# Fitting a minibinder to a DNA gyrase inhibitor

A surface that mixes greasy side chains with amides and acids poses an awkward problem: a binder has to cover the hydrophobic parts without leaving the polar groups buried and unpaired. This site, on a DNA gyrase inhibitor from Bacillales, offered just that mixture.

The target sequence: MKIKIENLPNYHIAYVRQVGPYGPQNAQTMGKLKNWAKDNNLLHEKAIILGIAQDHPDTTPPEKCRYDACLVISNNYEIDEAVSKSELPGGKYAIYKVKHTAEDIQQAWDEIFTELLNSGYQIDDRSIFERYSIELVEQDYCEICVPVK

The starting minibinder, 78 residues long: MSAWLTDELSGDEFYQLILYYFILQLMRALWNGRRTPDEIEEAFARRLSKLRREGVDEKDLESAERSFERFIRAARER

All structures and effects described here came from computation, not experiment. Each variant was made from the best design so far, called the template, and compared with it.

## 1. L17Y

Leu17, in the binder's first helix, rested on target Trp109. As a result of L17Y, predicted affinity decreased, and leucine stayed. The tyrosine still met Trp109 and added a hydrogen bond to target Glu130, so the contacts alone did not explain the loss.

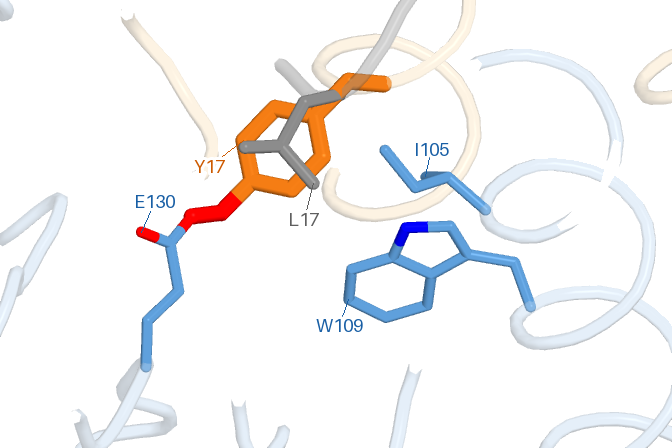
L17Y near target Trp109 and Glu130, with the old side chain gray, the new one orange and target residues blue. Dashes in these pictures mark polar contacts in a single prediction; only those that persist from model to model count as bonds in the text.

## 2. Y20N

Binder Tyr20 lay against target Gln106, Trp109 and Phe113. Compared with the template, the binder carrying Y20N showed a gain in predicted affinity and became the new template.

Asn20 kept both aromatic neighbors and hydrogen-bonded to Gln106, which also gained a bond from binder Ser67. A compact amide probably suited this boundary between polar and aromatic surface better than a bulky ring.

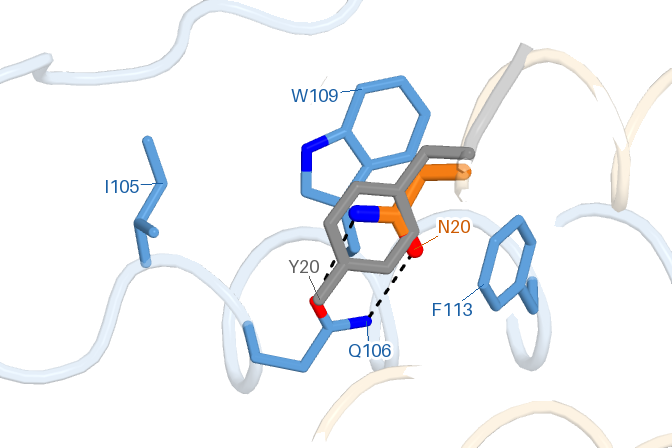
Y20N beside target Gln106, Trp109 and Phe113.

## 3. T6R, F14L and R70K

Binder Thr6 grazed target Met30 and Tyr132, Phe14 covered target Tyr22, Gly23 and Asn26, and Arg70 paired with target Asp110. Against the template, T6R, F14L and R70K together were predicted to bind more weakly and were dropped.

Arg6 formed a salt bridge with target Asp140, and Lys70 kept the one with Asp110. Leu14 reached only target Gly23 and Pro24. Losing the ring's coverage may have hurt, though no mutation was isolated.

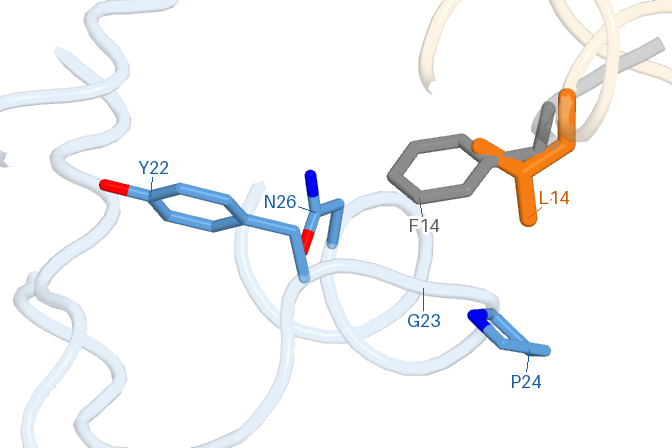
F14L near target Tyr22, Gly23, Pro24 and Asn26.

## 4. T6R, F14I and N20E

T6R and F14I altered two of the same sites, while N20E replaced the amide bonded to target Gln106. This variant was predicted to be a far weaker binder than the template and was discarded.

It could not be placed reliably on the target. One possible cause was the cost of burying a negative charge beside target Trp109 and Phe113.

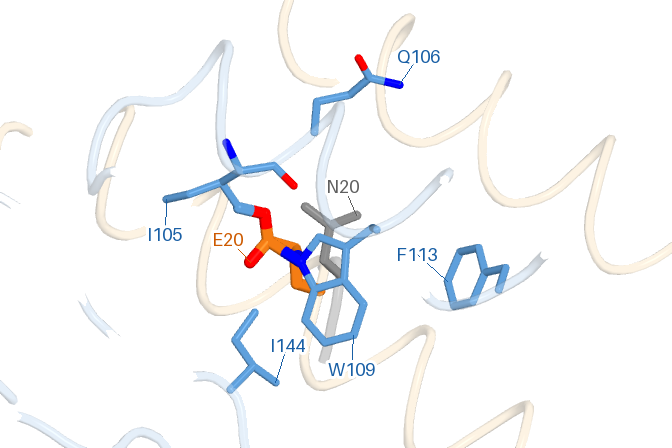
N20E with target Gln106, Trp109 and Phe113.

## 5. I23A, L24M and R28K

Binder Ile23 and Leu24 shared target Phe113, with Leu24 also meeting Trp109 and Ile128. Binder Arg28 hydrogen-bonded to the target backbone at Asp124 and Arg126. With I23A, L24M and R28K, predicted binding went down sharply, and the template stood.

No dependable binding arrangement emerged. Alanine offers less hydrophobic surface, methionine is more flexible than leucine, and lysine cannot reproduce arginine's spread of hydrogen bond donors. Any of these could have contributed.

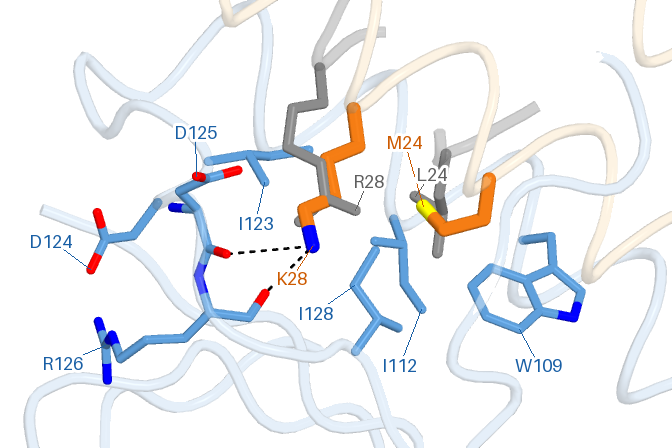
R28K and L24M near target Trp109, Asp124, Arg126 and Ile128.

## 6. W4T

Trp4, in the binder's opening loop, covered target Ile49, Tyr132, Ser133, Ile134 and Val137. After W4T, predicted affinity roughly held, and the mutation was not adopted. Threonine retained only Tyr132, suggesting that the tryptophan's broad contact brought little net benefit, perhaps because the loop was mobile.

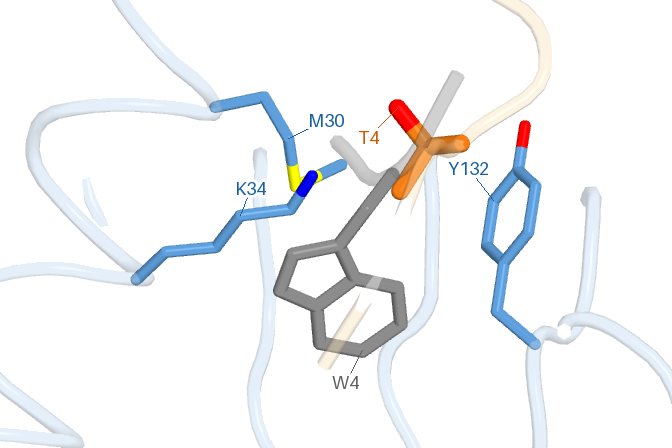
W4T near target Lys34 and Tyr132, with the old binder laid onto the new pose.

## 7. Y21F

Binder Tyr21 sat among target Trp109, Ile128 and Glu130. Relative to the template, the binder carrying Y21F showed essentially no change in predicted affinity, so the template remained.

Phe21 kept Trp109 and Ile128 and exchanged Glu130 for target Phe129 and Ile144. The hydroxyl appeared dispensable in these mostly hydrophobic surroundings.

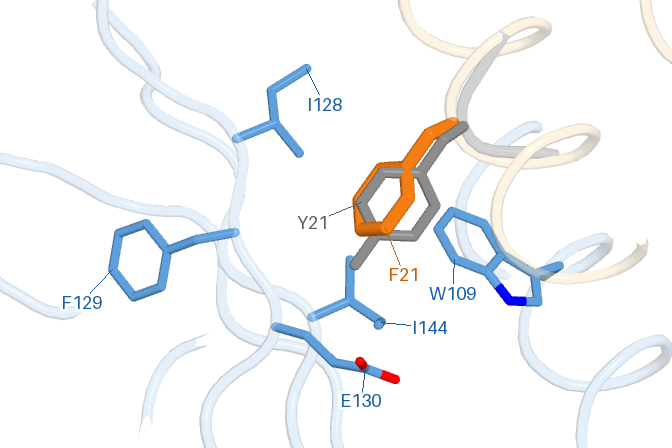
Y21F among target Trp109, Ile128, Phe129 and Ile144.

## 8. L17F, L26A and A43N

Binder Leu17 touched target Trp109 and Glu130, whereas Leu26 and Ala43 had no lasting partners across the interface. L17F, L26A and A43N versus the template: weaker in the prediction, and not kept.

Phe17 had the same neighbors, and the other two stayed off the target. Binder Tyr21, however, lost Trp109. Together with L17Y, this hinted that a ring fitted poorly at position 17, though the other mutations could have disturbed the fold.

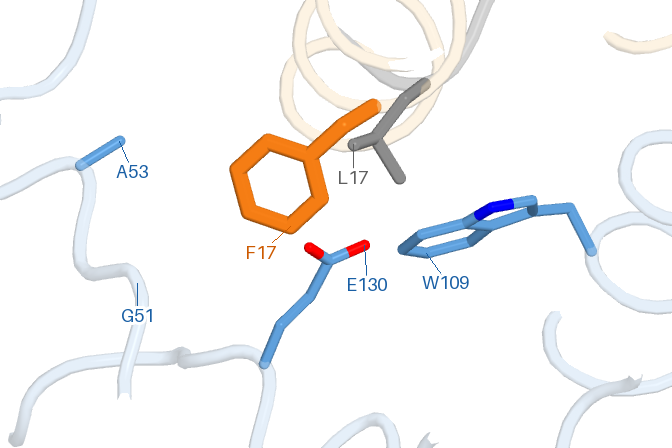
L17F beside target Trp109 and Glu130.

## 9. L5A, T6R and Y21F

L5A shortened a binder leucine resting on target Lys34. It came with T6R, at the lightly engaged loop threonine, and Y21F, beside target Trp109. The variant was a stronger predicted binder than the template and replaced it.

Ala5 made no lasting contact, but Arg6 formed a backbone hydrogen bond with Lys34 and a salt bridge with target Asp140. Binder Glu8 also paired with Lys34, and Phe21 added target Phe129 and Ile144. Since Y21F alone had been neutral, the loop changes plausibly helped, although T6R had also appeared in two losing combinations.

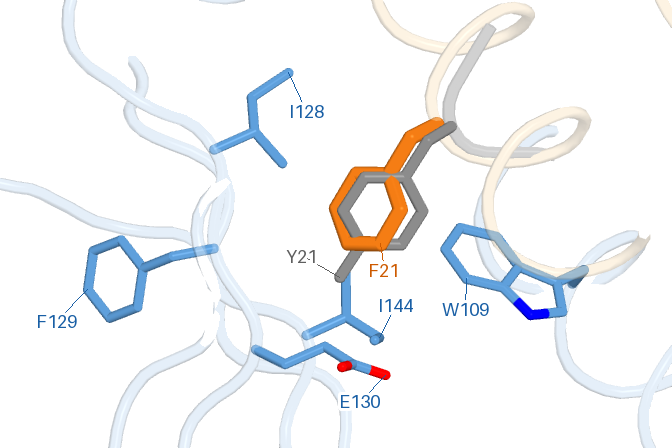
Y21F with target Trp109, Phe129, Glu130 and Ile144.

## 10. F14I, L17S and M27L

Binder Phe14 now touched target Gly23 and Asn26, Leu17 met target Glu130, and Met27 lay against target Phe113, Leu116 and Ile123. As a result of F14I, L17S and M27L, predicted affinity fell steeply, and none was retained.

The complex was too uncertain to read contacts from. Reshaping three hydrophobic side chains along one helix may have spoiled its fit.

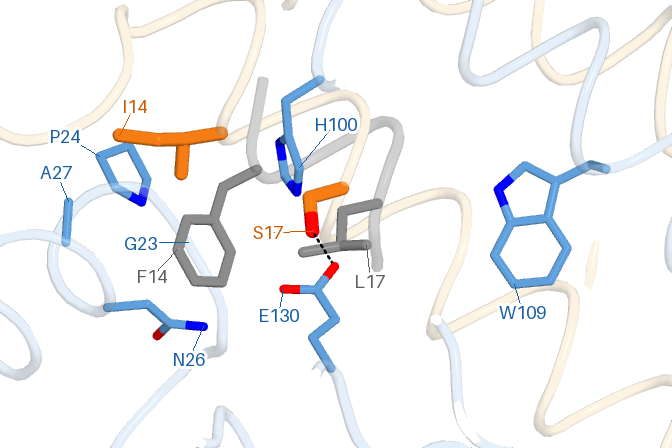
F14I and L17S near target Gly23, Asn26, Trp109 and Glu130.

## 11. Q16W, I18L and L24Y

Binder Gln16 hydrogen-bonded to target Gln106, Ile18 touched target Tyr22, and Leu24 nestled among target Trp109, Phe113 and Ile128. Compared with the template, the binder carrying Q16W, I18L and L24Y showed a large loss of predicted affinity and was set aside.

No convincing placement was found. Tyrosine may have overfilled the leucine's space, or the lost amide at position 16 may have mattered.

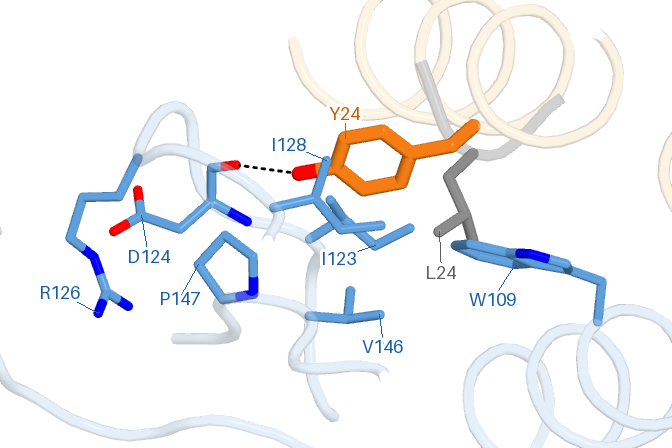
L24Y near target Trp109, Ile123 and Ile128.

## 12. I18M, N20S and A43M

I18M changed the binder's contact with target Tyr22, N20S shortened a partner of target Gln106, and A43M enlarged a residue that brushed target Asp58. Against the template, modelled binding was far weaker, and all three were dropped.

Met18 kept Tyr22 and Met43 leaned on Asp58, while binder Phe22 and Arg46 lost their hold on that acid. Ser20 hydrogen-bonded to target Trp109 but gave up Gln106 and Phe113. Either disruption could have been costly.

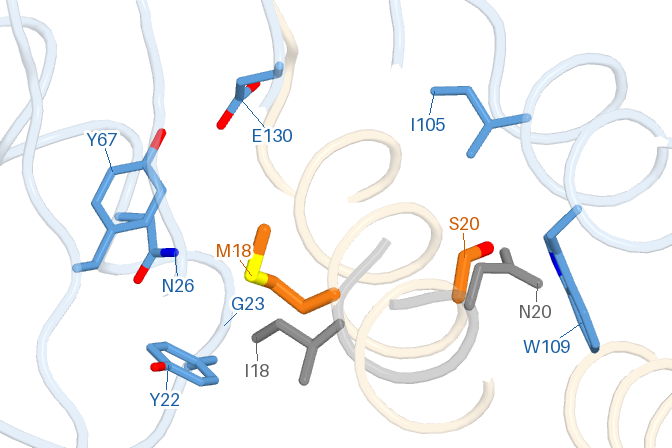
N20S and I18M with target Tyr22 and Trp109.

## 13. Y15N

Binder Tyr15 lay on target Pro24. The Y15N variant was predicted to bind far more weakly than the template, so tyrosine stayed.

Asn15 only skimmed target Gly23 and Pro24, and binder Phe21 lost target Trp109, Glu130 and Ile144. Aromatic rings stack well on proline, and this pairing probably helped seat the whole helix. The same substitution that had helped at position 20 thus failed in different surroundings.

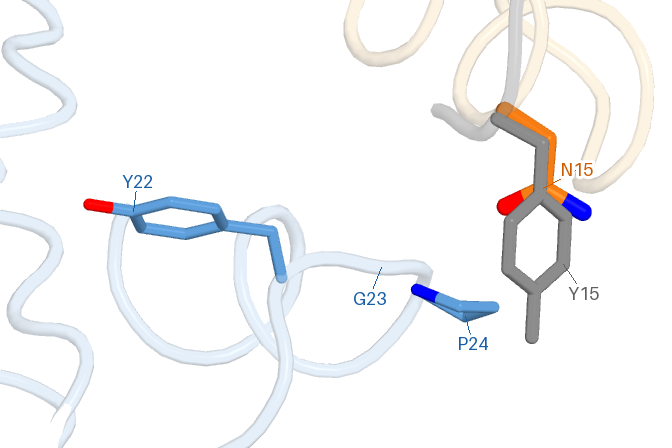
Y15N beside target Gly23 and Pro24.

## 14. K50R

Lys50, in the binder's second helix, had no persistent target contact. With K50R, predicted binding went down, and lysine was retained. Arg50 reached target Pro62, a new contact that left the decline unexplained.

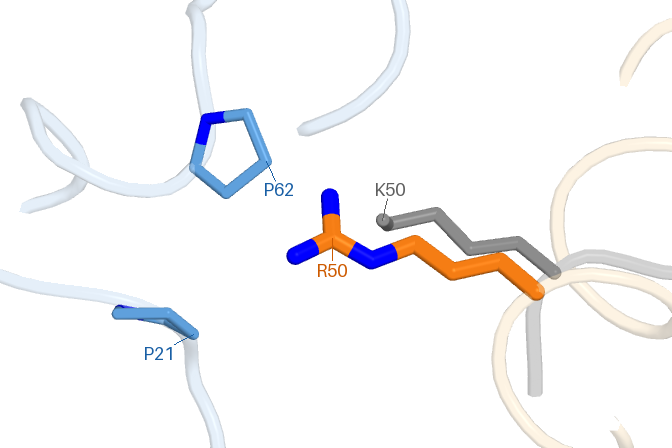
K50R near target Pro21 and Pro62.

## 15. M1F, W4T and W31I

Binder Met1 had no regular partner, Trp4 occupied the target patch around Leu43, Ile49 and Tyr132, and Trp31 touched target Leu117 and Gln122. As a result of M1F, W4T and W31I, predicted affinity increased, giving a new template.

Phe1 took over most of that patch, including Ile134 and Val137, while Thr4 made only glancing contact. Ile31 met target Ile123, whose backbone gained a hydrogen bond from binder Asn32. These gains apparently outweighed the loss of the loop's salt bridges to target Asp140 and Lys34, though no single mutation could be credited.

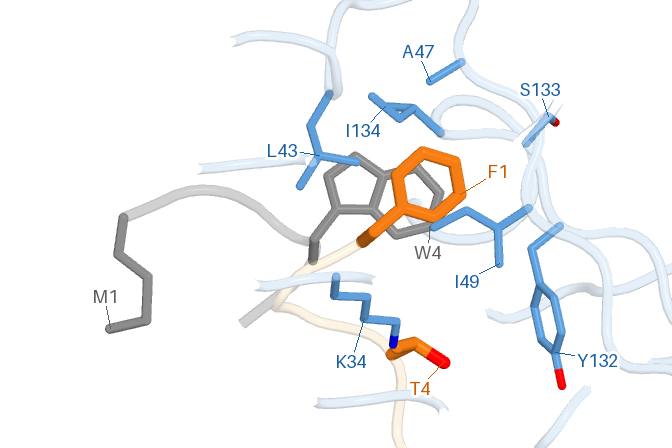
W4T and M1F near target Leu43, Ile49 and Tyr132, with the old binder laid onto the new pose.

## 16. S2G, A3G and Q25M

Binder Ser2 and Ala3 had no stable target contacts, and Gln25 rested on target His56. Compared with the template, the binder carrying S2G, A3G and Q25M showed about the same predicted affinity and was not adopted.

Met25 kept His56, and the glycines contributed almost no contact. Position 25 seemed not to require an amide.

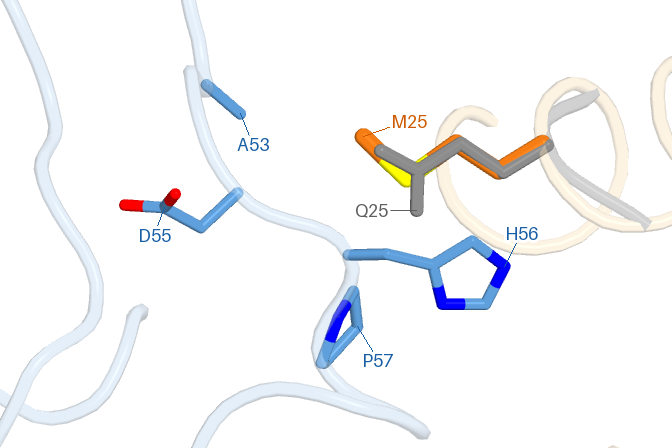
Q25M beside target His56 and Pro57.

## 17. R35N, A43L and R47Q

Binder Arg35 formed a salt bridge with target Asp58, Ala43 grazed the same acid, and Arg47 lay on target Pro57. R35N, A43L and R47Q versus the template: far weaker predicted binding, so none was kept.

Asn35 scarcely reached Asp58, Leu43 pressed against it, and Gln47 left Pro57. Trading a positive partner for a greasy neighbor probably disfavored the acid, although binder Asn20 also lost its bond to target Gln106.

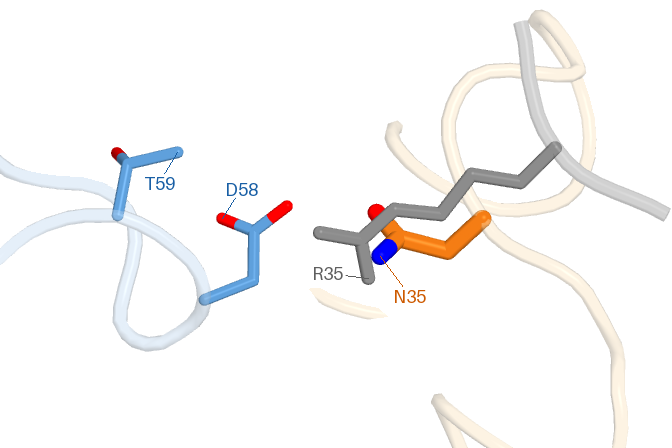
R35N near target Asp58 and Thr59.

## 18. P37I

Pro37, at the start of the binder's second helix, made no sustained target contact. The P37I variant was a far weaker predicted binder than the template and was rejected.

Ile37 also stayed off the target, but the binder shifted: Tyr15 left target Pro24, and Phe21 left target Trp109 and Glu130. Proline often favors the start of a helix, so it may have supported the interface by setting the binder's shape.

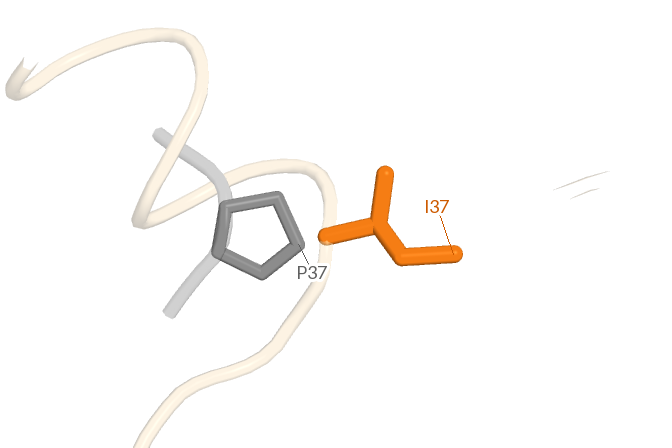
P37I, with no target residue close enough to be drawn.

## What this target wants

The best design was variant 15, predicted to bind far better than the start, with a confidently modelled interface. It carried M1F, W4T, L5A, T6R, Y20N, Y21F and W31I.

Its sequence: FSATARDELSGDEFYQLILNFFILQLMRALINGRRTPDEIEEAFARRLSKLRREGVDEKDLESAERSFERFIRAARER

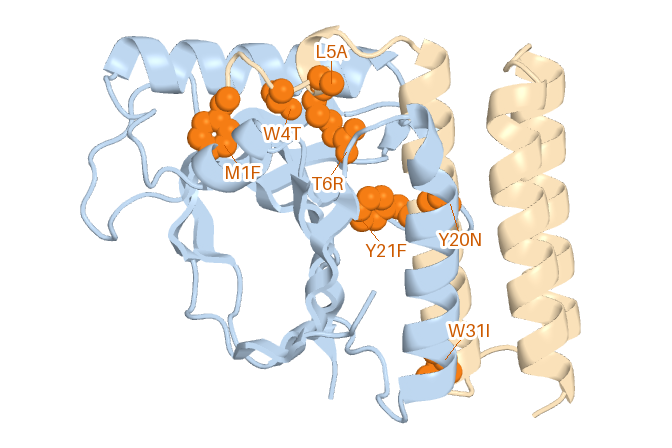
The final complex, with the target pale blue, the binder pale orange and side chains that differ from the start as orange spheres.

The predictions favored a first helix with a hydrophobic face, placing Phe21, Ile23, Leu24 and Met27 over the target surface around Trp109, Phe113 and Ile128. Single mutations supported an aromatic ring at binder position 15, leucine over tyrosine at 17 and a small amide at 20. Evidence for Phe14, for Arg28 against the target backbone and for Phe1 on the patch around target Ile49 came only from combinations.

Around that face, the favored design matched target acids with arginines: Arg35 and Arg46 for Asp58, Arg34 for Asp125 and Arg70 for Asp110. The predictions argued against replacing binder Pro37 with isoleucine or Lys50 with arginine and, less certainly, against a negative charge at position 20 or added bulk at 24 and 43.